# Reviewing a minibinder against a Larkinella diacylglycerol kinase family enzyme

The target is a diacylglycerol kinase family enzyme from Larkinella, or possibly one domain of it.

Target sequence: MKIAQLLHNPGAGDEDHSKKGLMDLIKSEGFDCRYASTEKRDWKELRSDVDFLVVAGGDGTVRRVAKHLLNRKLIEKPYPIALLPSGTANNIAGALRIPVDRPEAVVRSWKADWRKRFDVGLVEGLPKPQFFLESIGYGVFPQLMNEMEDQQEKSTDAPEEKMKVALDVLAGIVQSYEARSCQIEVDGVDHSGNYLLVEVMNTRSIGPNLGLAPAADPGDGQFDIVLVSESQRMGLITYVQNRLKGIEGDFWGTALKGRTVRAKWDGIEMHLDDQLVSTKKPRDIRVMMHEGALSFLGVPD

The binder is a three-helix protein of 74 residues.

Starting sequence: MYEEKKEKIRNKIRKMIEELRKIDISKEDRKILDKLEKIENNPPKNESLWIVEKEYDEVKELYKKNYGKDFKED

A model of the two together, with the target as the first chain:
């Protein structure tokens, strides 16, 4: 009998399953299930008899668990992550093709032990070393995060409604955002220019499910680098407006594939996954791939 | 610059592993050494200085435990 360690944030504002409901579900499929709250420190003490970690939550909960796993010694036992998505955007679950609305089928699928490689982005040139699971970037998305800080605290809305608010704010930003200079090289090739959006994507979507990198695969050892110049502003505006109208589609701007990125943005704000990072001055950063740094349990189709 | 720093650290890692192989160490520590050597022989592609420094720290810890002193370079 495989032992699952359920890691759950009961205070995340999720409307989803209770501790008992999640544990009962996992046990019903034949797993031994142990529980730890991610709000406590003891969940970080991973027992050697645990076969895999179940992360129940959204992208931020996955990032918290991933941070701990990446900080473990290289010689310590690796743990695959089984994801039960319950957040607002679930961009990581989307990239892994894990359904949000079928938890029983997802739990049942873990019996196959189908492992998916998940690459992690590493960032050098900031005061402290950093990593990202989804993306790192400049321009309109850090600006969106700044403006959303005030609105986030006021809402208990459903995930769909929160995403509509984010898209509405983004629409305004894209209309007026002044493109900035970015010195950028992708695998040693110069792509410097003036951009309103620069995103190094590991997943196909970020934020409020912005499908900026539809060809991205977090297991293929490559980033998708999305660059939006002034000439592409109207395309981005149209994309955001279509999303507000419920019209499906991906953004098909300029995207490069690469393993290494060097960048210096003419500004002091960037984002790294769901975190806004401010510096005292523009920084020359280097982004590199940590291939297969994490392993997830996949859902066969 | 980063590539040059990484190669210097990797040379120190390799030397410490080589020296640890020359002495009689516990079965537990030999398992650790085997894992670290496997990592050194199959490094992640495009690895950052952060990863290399982490490996270095782990090899240094094992070296100090078994030699009773810090590894001294050049």
């Amino acid at each position: 009998m495989k032992i699952a360690q359920l890691l759950h944030n009961p205070g995340a504002g999720d409307e989803d399953h209770s501790k008992k409901g999640l544990m009962d579900l996992i046990k019903s499929e034949g797993f031994d299930c142990r529980y730890a709250s991610t709000e406590k420190r003891d969940w970080k003490e991973l027992r050697s008899d645990v076969d895999f970690l179940v992360v129940a939550g959204g992208d931020g909960t996955v990032r918290r668990v991933a941070k701990h796993l990446l900080n473990r010694k290289l010689i310590e036992k690796p743990y695959p992550i089984a994801l039960l998505p319950s957040g607002t955007a679930n961009n990581i679950a989307g990239a892994l093709r894990i359904p949000v609305d079928r938890p029983e089928a997802v739990v049942r699928s873990w019996k196959a032990d189908w492992r998916k490689r998940f690459d992690v982005g590493l960032v050098e040139g900031l005061p402290k070393p950093q990593f990202f699971l989804e993306s790192i970037g400049y321009g309109v998305f850090p600006q969106l995060m700044n403006e959303m800080e005030d609105q986030q605290e006021k809402s208990t809305d459903a995930p769909e409604e929160k995403m509509k608010v984010a898209l509405d704010v983004l629409a305004g930003i894209v209309q007026s955002y002044e493109a900035r200079s970015c010195q950028i090289e992708v695998d040693g090739v110069d792509h410097s220019g003036n951009y309103l959006l620069v995103e190094v994507m590991n997943t196909r979507s970020i934020g409020p499910n912005l499908g900026l990198a539809p060809a991205a695969d977090p297991g293929d050892g490559q980033f998708d680098i999305v660059l939006v110049s002034e000439s592409q502003r109207m395309g981005l505006i149209t994309y955001v407006q279509n999303r507000l109208k419920g019209i499906e589609g991906d953004f098909w701007g300029t995207a490069l594939k690469g393993r290494t990125v060097r960048a210096k943005w003419d500004g002091i704000e960037m984002h790294l996954d769901d975190q806004l990072v401010s510096t005292k001055k523009p920084r020359d950063i280097r982004v590199m791939m940590h291939e297969g740094a994490l392993s997830f349990l996949g859902v066969p189709d | 610059m980063y590539e040059e720093k990484k190669e210097k650290i990797r040379n120190k890692i390799r030397k410490m592993i080589e020296e640890l192989r020359k002495i009689d160490i516990s079965k537990e520590d030999r398992k650790i050494l085997d894992k670290l050597e496997k990592i050194e022989n199959n490094p992640p592609k495009n690895e950052s200085l952060w990863i290399v420094e982490k490996e270095y720290d782990e090899v240094k810890e094992l070296y100090k435990k078994n030699y009773g002193k810090d590894f001294k370079e050049d």

The site has two parts. In one, a target helix carrying L70, N71 and R72 leads into a loop with K73, L74 and I75, facing binder helices 2 and 3. In the other, target strand residues L122, E124, R286 and H290, with nearby P129, meet helix 1 and the start of helix 3.

All structures and effects here are predictions, and none rests on a binding measurement. Each mutant is made from and compared with the incumbent, the best design so far.

## N46H + V52A

N46H + V52A ranks about level with the starting design, which remains the incumbent. Binder N46 only grazes target T260 and M288, whereas histidine lies against target R259 and hydrogen-bonds to it, for no net gain. Binder position 52 has no lasting target contact either way.

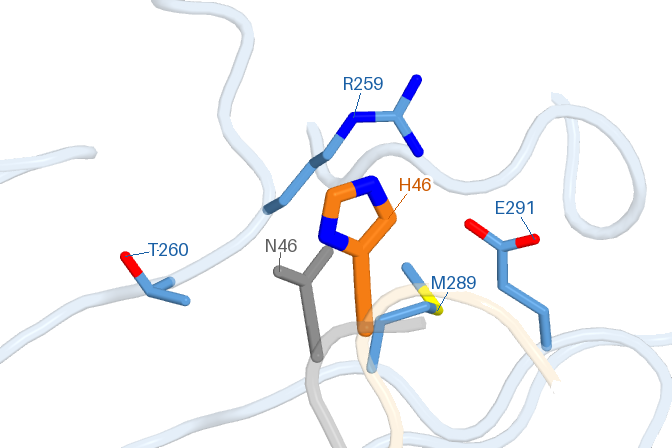
N46H beside target R259, T260, M289 and E291, with the old side chain gray, the new one orange and target residues blue. Throughout, dashed lines are the polar contacts of just the one model drawn; the text goes by what most predictions agree on, which may be fewer bonds.

## I25M + E73D

I25M + E73D ranks better, and both edits are carried forward. Neither loop position engages the target before or after. Binder S48 gains a contact with target M288, but it did so in the previous mutant without benefit, so the contacts leave this result unexplained.

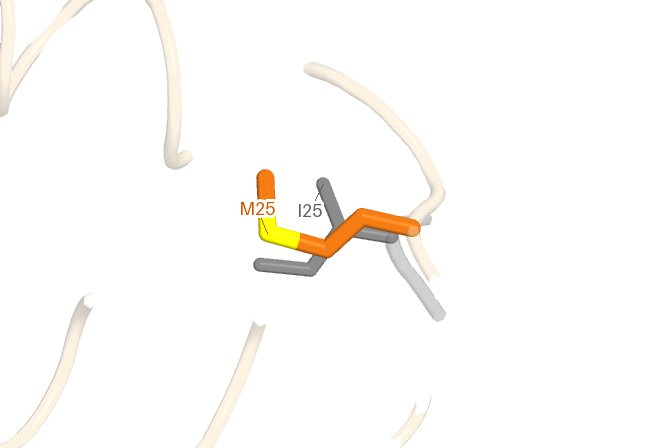
I25M, with no target residue near enough to draw.

## W50F + K54I

With W50F + K54I, the modelled interface deteriorates sharply. In the incumbent, W50 rests on target L122, P129 and F131, while K54 touches target L74 and hydrogen-bonds to the backbone of L70, N71 and R72. Lysine suits the free carbonyls at a helix end, and isoleucine cannot bond to them. That loss may go uncompensated here, but the mutant cannot be placed reliably and neither edit is isolated.

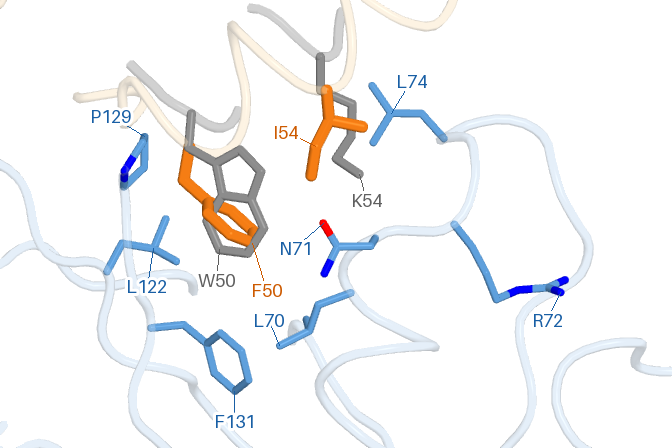
W50F + K54I with target L70, N71, R72, L74, L122, P129 and F131.

## Y2W + E58L

Y2W + E58L is predicted to destabilize the complex greatly. Binder Y2 lies against target E124 and hydrogen-bonds to the G125 backbone. Binder E58 sits against target K73 and L74 and bonds to the backbone of L74 and I75. The edits remove both the tyrosine hydroxyl and the carboxylate, and no dependable binding mode emerges to show which matters.

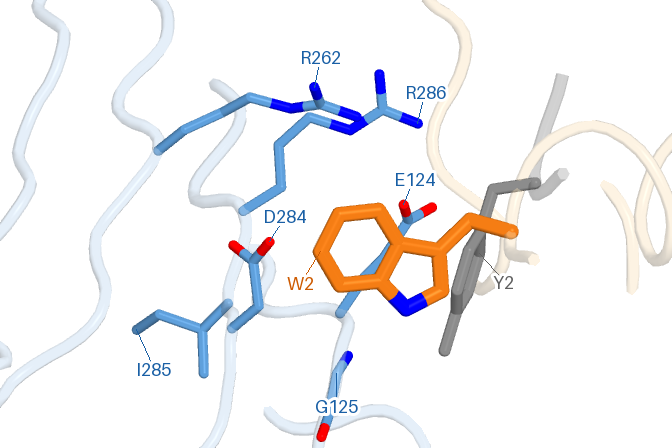
Y2W among target E124, G125, R262, D284, I285 and R286.

## Y2W + K54I

The predicted effect of Y2W + K54I is strongly negative. Both edits replace side chains that bond to the target backbone, and the binder's placement becomes uncertain. K54I has now fared poorly with two different partners, which casts suspicion on it in these combinations.

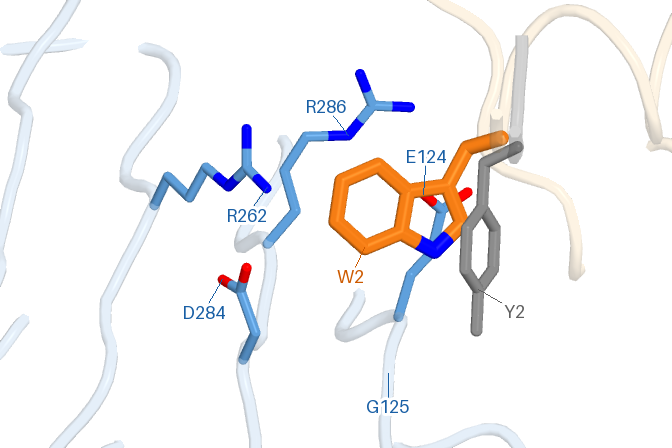
Y2W near target E124, G125, R262, D284 and R286.

## K54V + E55M

K54V + E55M ranks far worse and yields no trustworthy model of the complex. Binder E55 only brushes target L74, so the likelier cost is losing the lysine's bonds to the target helix end, which short, nonpolar valine cannot make.

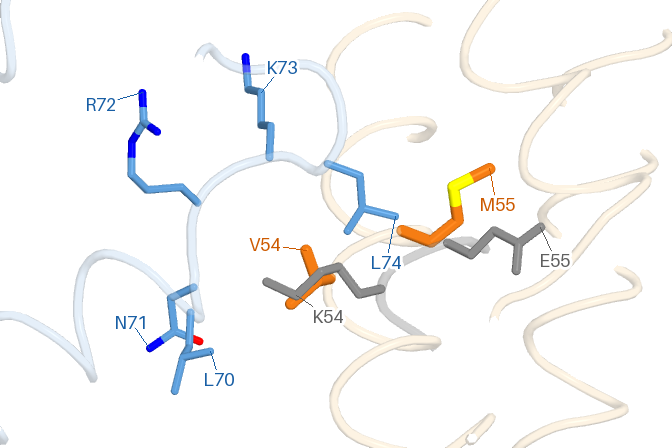
K54V + E55M beside target residues L70 through L74.

## Y2W + W50F

The modelled interface improves with Y2W + W50F, which becomes the incumbent. Binder W2 trades the tyrosine's contacts for packing against target R286, a common pairing for an indole ring. Binder F50 still covers target L122, P129 and F131, and its backbone bonds to E124. Elsewhere, binder E47 bonds to target H290, I51 shifts from target L122 to F131, and K6 loses its salt bridge with target E124.

Neither edit can take sole credit. Their joint success does suggest that K54I and E58L caused the earlier setbacks.

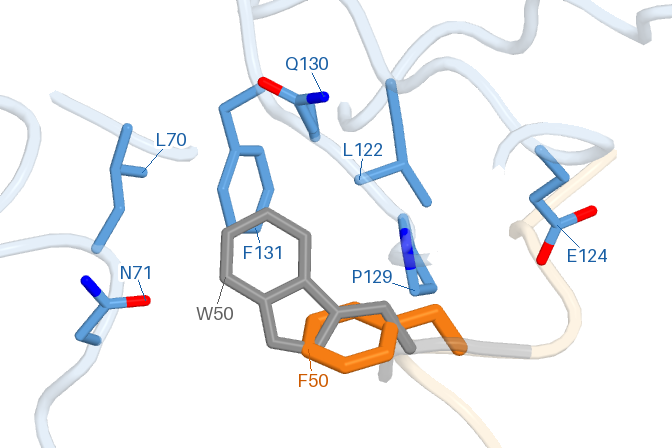
W50F with target L70, N71, L122, E124, P129, Q130 and F131.

## K31E + E58L

K31E + E58L ranks far below the new incumbent, with no reliable placement. Binder K31 has no persistent target contact, so the loss more plausibly comes from removing E58's bonds to the target loop while K54 stays in place.

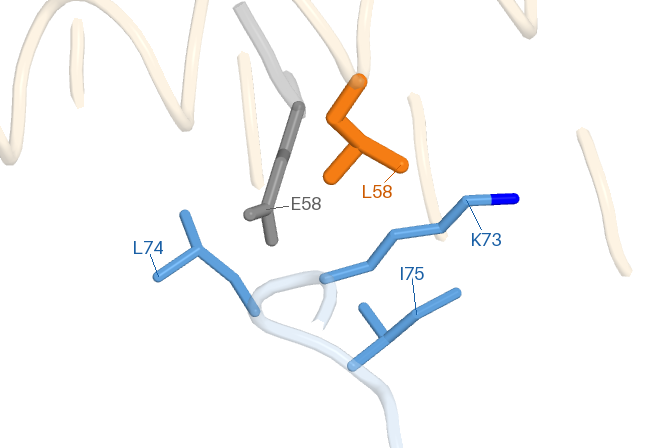
E58L against target K73, L74 and I75.

## K54I + E55L

K54I + E55L makes the modelled interface deteriorate severely, though this time the contacts can be read. Both new side chains touch target L74, but the bonds to the backbone of target L70 and R72 disappear. So do those from binder K35 to target I75 and binder E47 to target H290. Extra hydrophobic contact at position 55 apparently cannot repay these losses, even with new contacts at target E124.

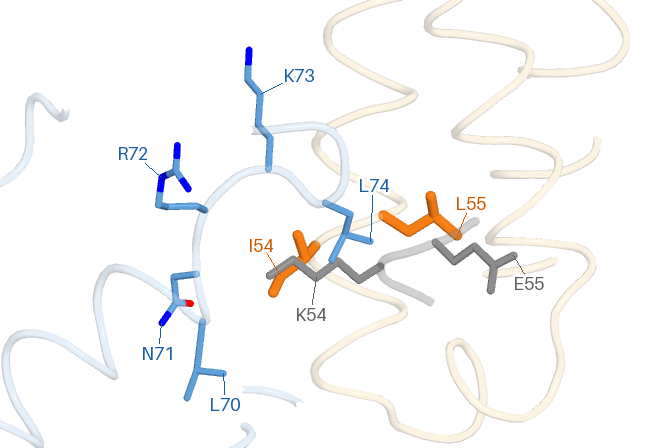
K54I + E55L alongside target residues L70 through L74.

## E3L + E55S

For E3L + E55S, the predicted effect is negative. Binder E3 forms a salt bridge with target R286, and leucine offers no regular contact in return. Serine at binder position 55 skims target L74 as glutamate did. The lost charge pair is the simplest explanation, although binder K35 and E47 also lose their hydrogen bonds.

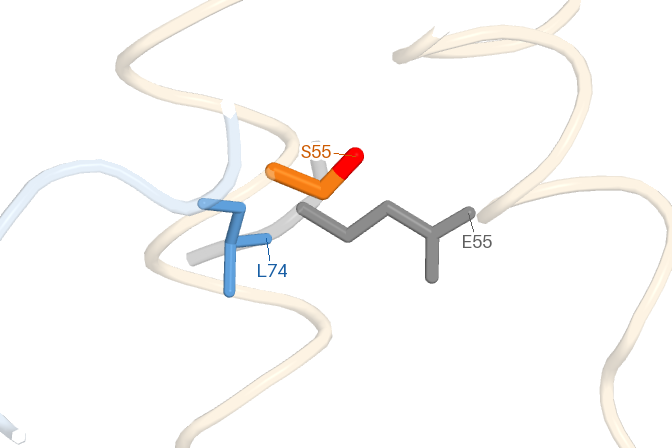
E55S next to target L74.

## K35V + K54E

K35V + K54E is predicted to destabilize the complex heavily, and its binding mode is unresolved. Binder K35 lies on target I75 and bonds to its backbone, a bond that valine's side chain cannot make. K54E would bring negative charge toward the carbonyls of the target helix end, probably a poor match.

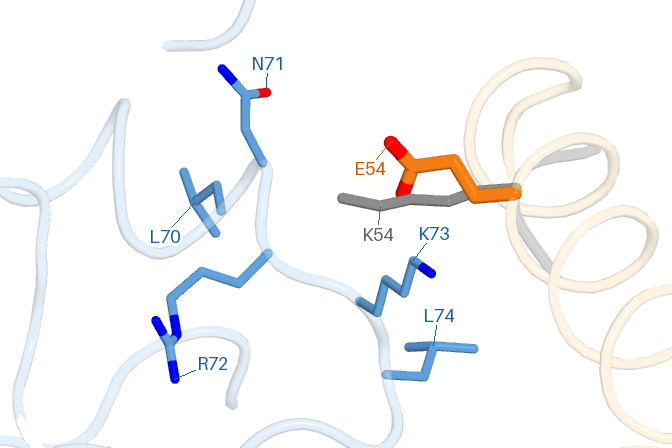
K54E facing target residues L70 through L74.

## L36W + E58D

L36W + E58D ranks much worse, again without a credible docked structure. Binder L36 rests on target I75, where tryptophan may be too bulky. Aspartate keeps the charge of binder E58 but may be too short to reach the backbone of target L74 and I75. Either could be responsible.

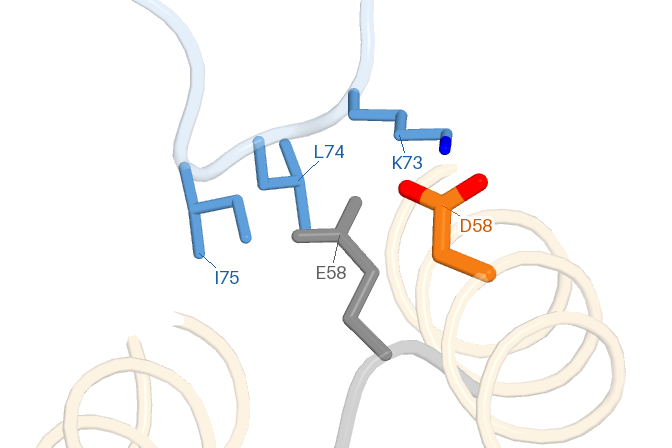
E58D with target K73, L74 and I75.

## I39L + K54D

I39L + K54D has a large negative predicted effect and leaves the binder's position in doubt. I39L is a conservative change against target L74. K54D is the stronger suspect because, like K54E, it puts an acid where lysine donated hydrogen bonds to the target backbone.

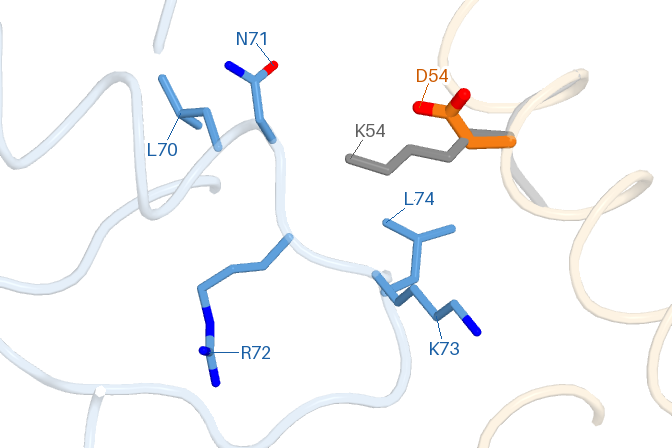
K54D near target L70 through L74, with the mutant laid onto the earlier design's pose.

## K54I + E58L

K54I + E58L is predicted to stabilize the complex and becomes the incumbent. Both positions give up their hydrogen bonds to the target backbone. Binder I54 now rests on target N71, and L58 on target L74 and I75. Binder W2 also spreads onto target E124, G125 and D284, while binder E47 and F50 lose their hydrogen bonds and I51 leaves target F131.

Every earlier mutant with just one of these edits ranked far worse. The positions lie a helical turn apart and seem to act as a unit. Replacing one may strand the other's charge beside a nonpolar neighbour, whereas replacing both may let the patch settle into hydrophobic packing.

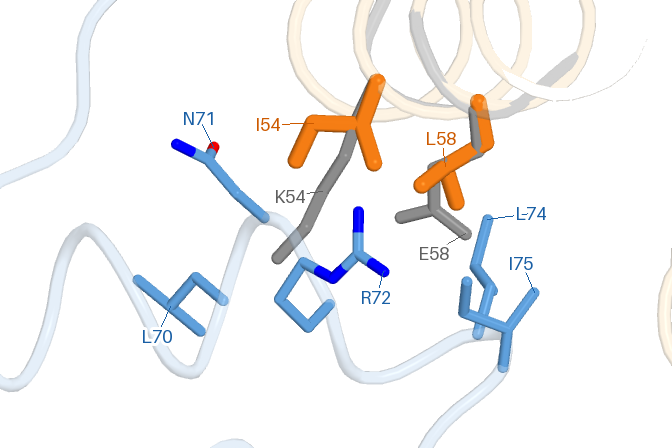
K54I + E58L with target L70, N71, R72, L74 and I75, the old binder laid onto the new pose.

## I39A + I51L

With I39A + I51L the modelled interface improves, and both edits are kept. Binder A39 still touches target L74, and L51 reaches target H290 as well as L122. Binder K35, L36 and L49 gain packing against target I75, L74 and E124, respectively. The smaller alanine may let helix 2 sit closer, but the two edits' contributions cannot be separated.

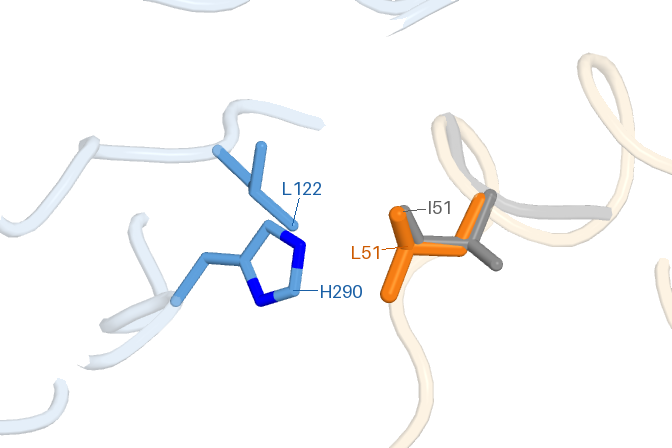
I51L beside target L122 and H290.

## The final design and what the target favors

The best design carries Y2W + I25M + I39A + W50F + I51L + K54I + E58L + E73D. It ranks far better than the start, and its interface is predicted with confidence.

Final sequence: MWEEKKEKIRNKIRKMIEELRKIDMSKEDRKILDKLEKAENNPPKNESLFLVEIEYDLVKELYKKNYGKDFKDD

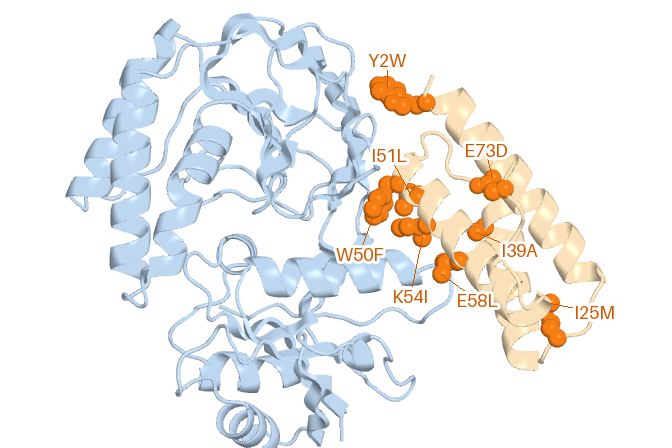
The final complex, with the target pale blue, the binder pale orange and side chains that differ from the start as orange spheres.

On the strand side, the predictions favor aromatic residues at binder positions 2 and 50. W2 lies among target E124, G125, R262 and D284 through R286, while F50 covers target L122 and P129 through F131. Binder L49 and L51 extend this packing, and binder E3 and K6 form salt bridges with target R286 and E124, respectively.

Around target L74 and I75, they favor aliphatic side chains at binder positions 32, 36, 39 and 58, with alanine sufficient at 39. At the edge, binder K35 bonds to the target I75 backbone and E61 pairs with target R72. Binder positions 54 and 58 are best treated together: lysine with glutamate is workable, and isoleucine with leucine ranks better.

The predictions argue against changing only one of that pair, placing an acid at 54 or giving up the acid at 3, although each of these lessons comes from mutants carrying a second edit.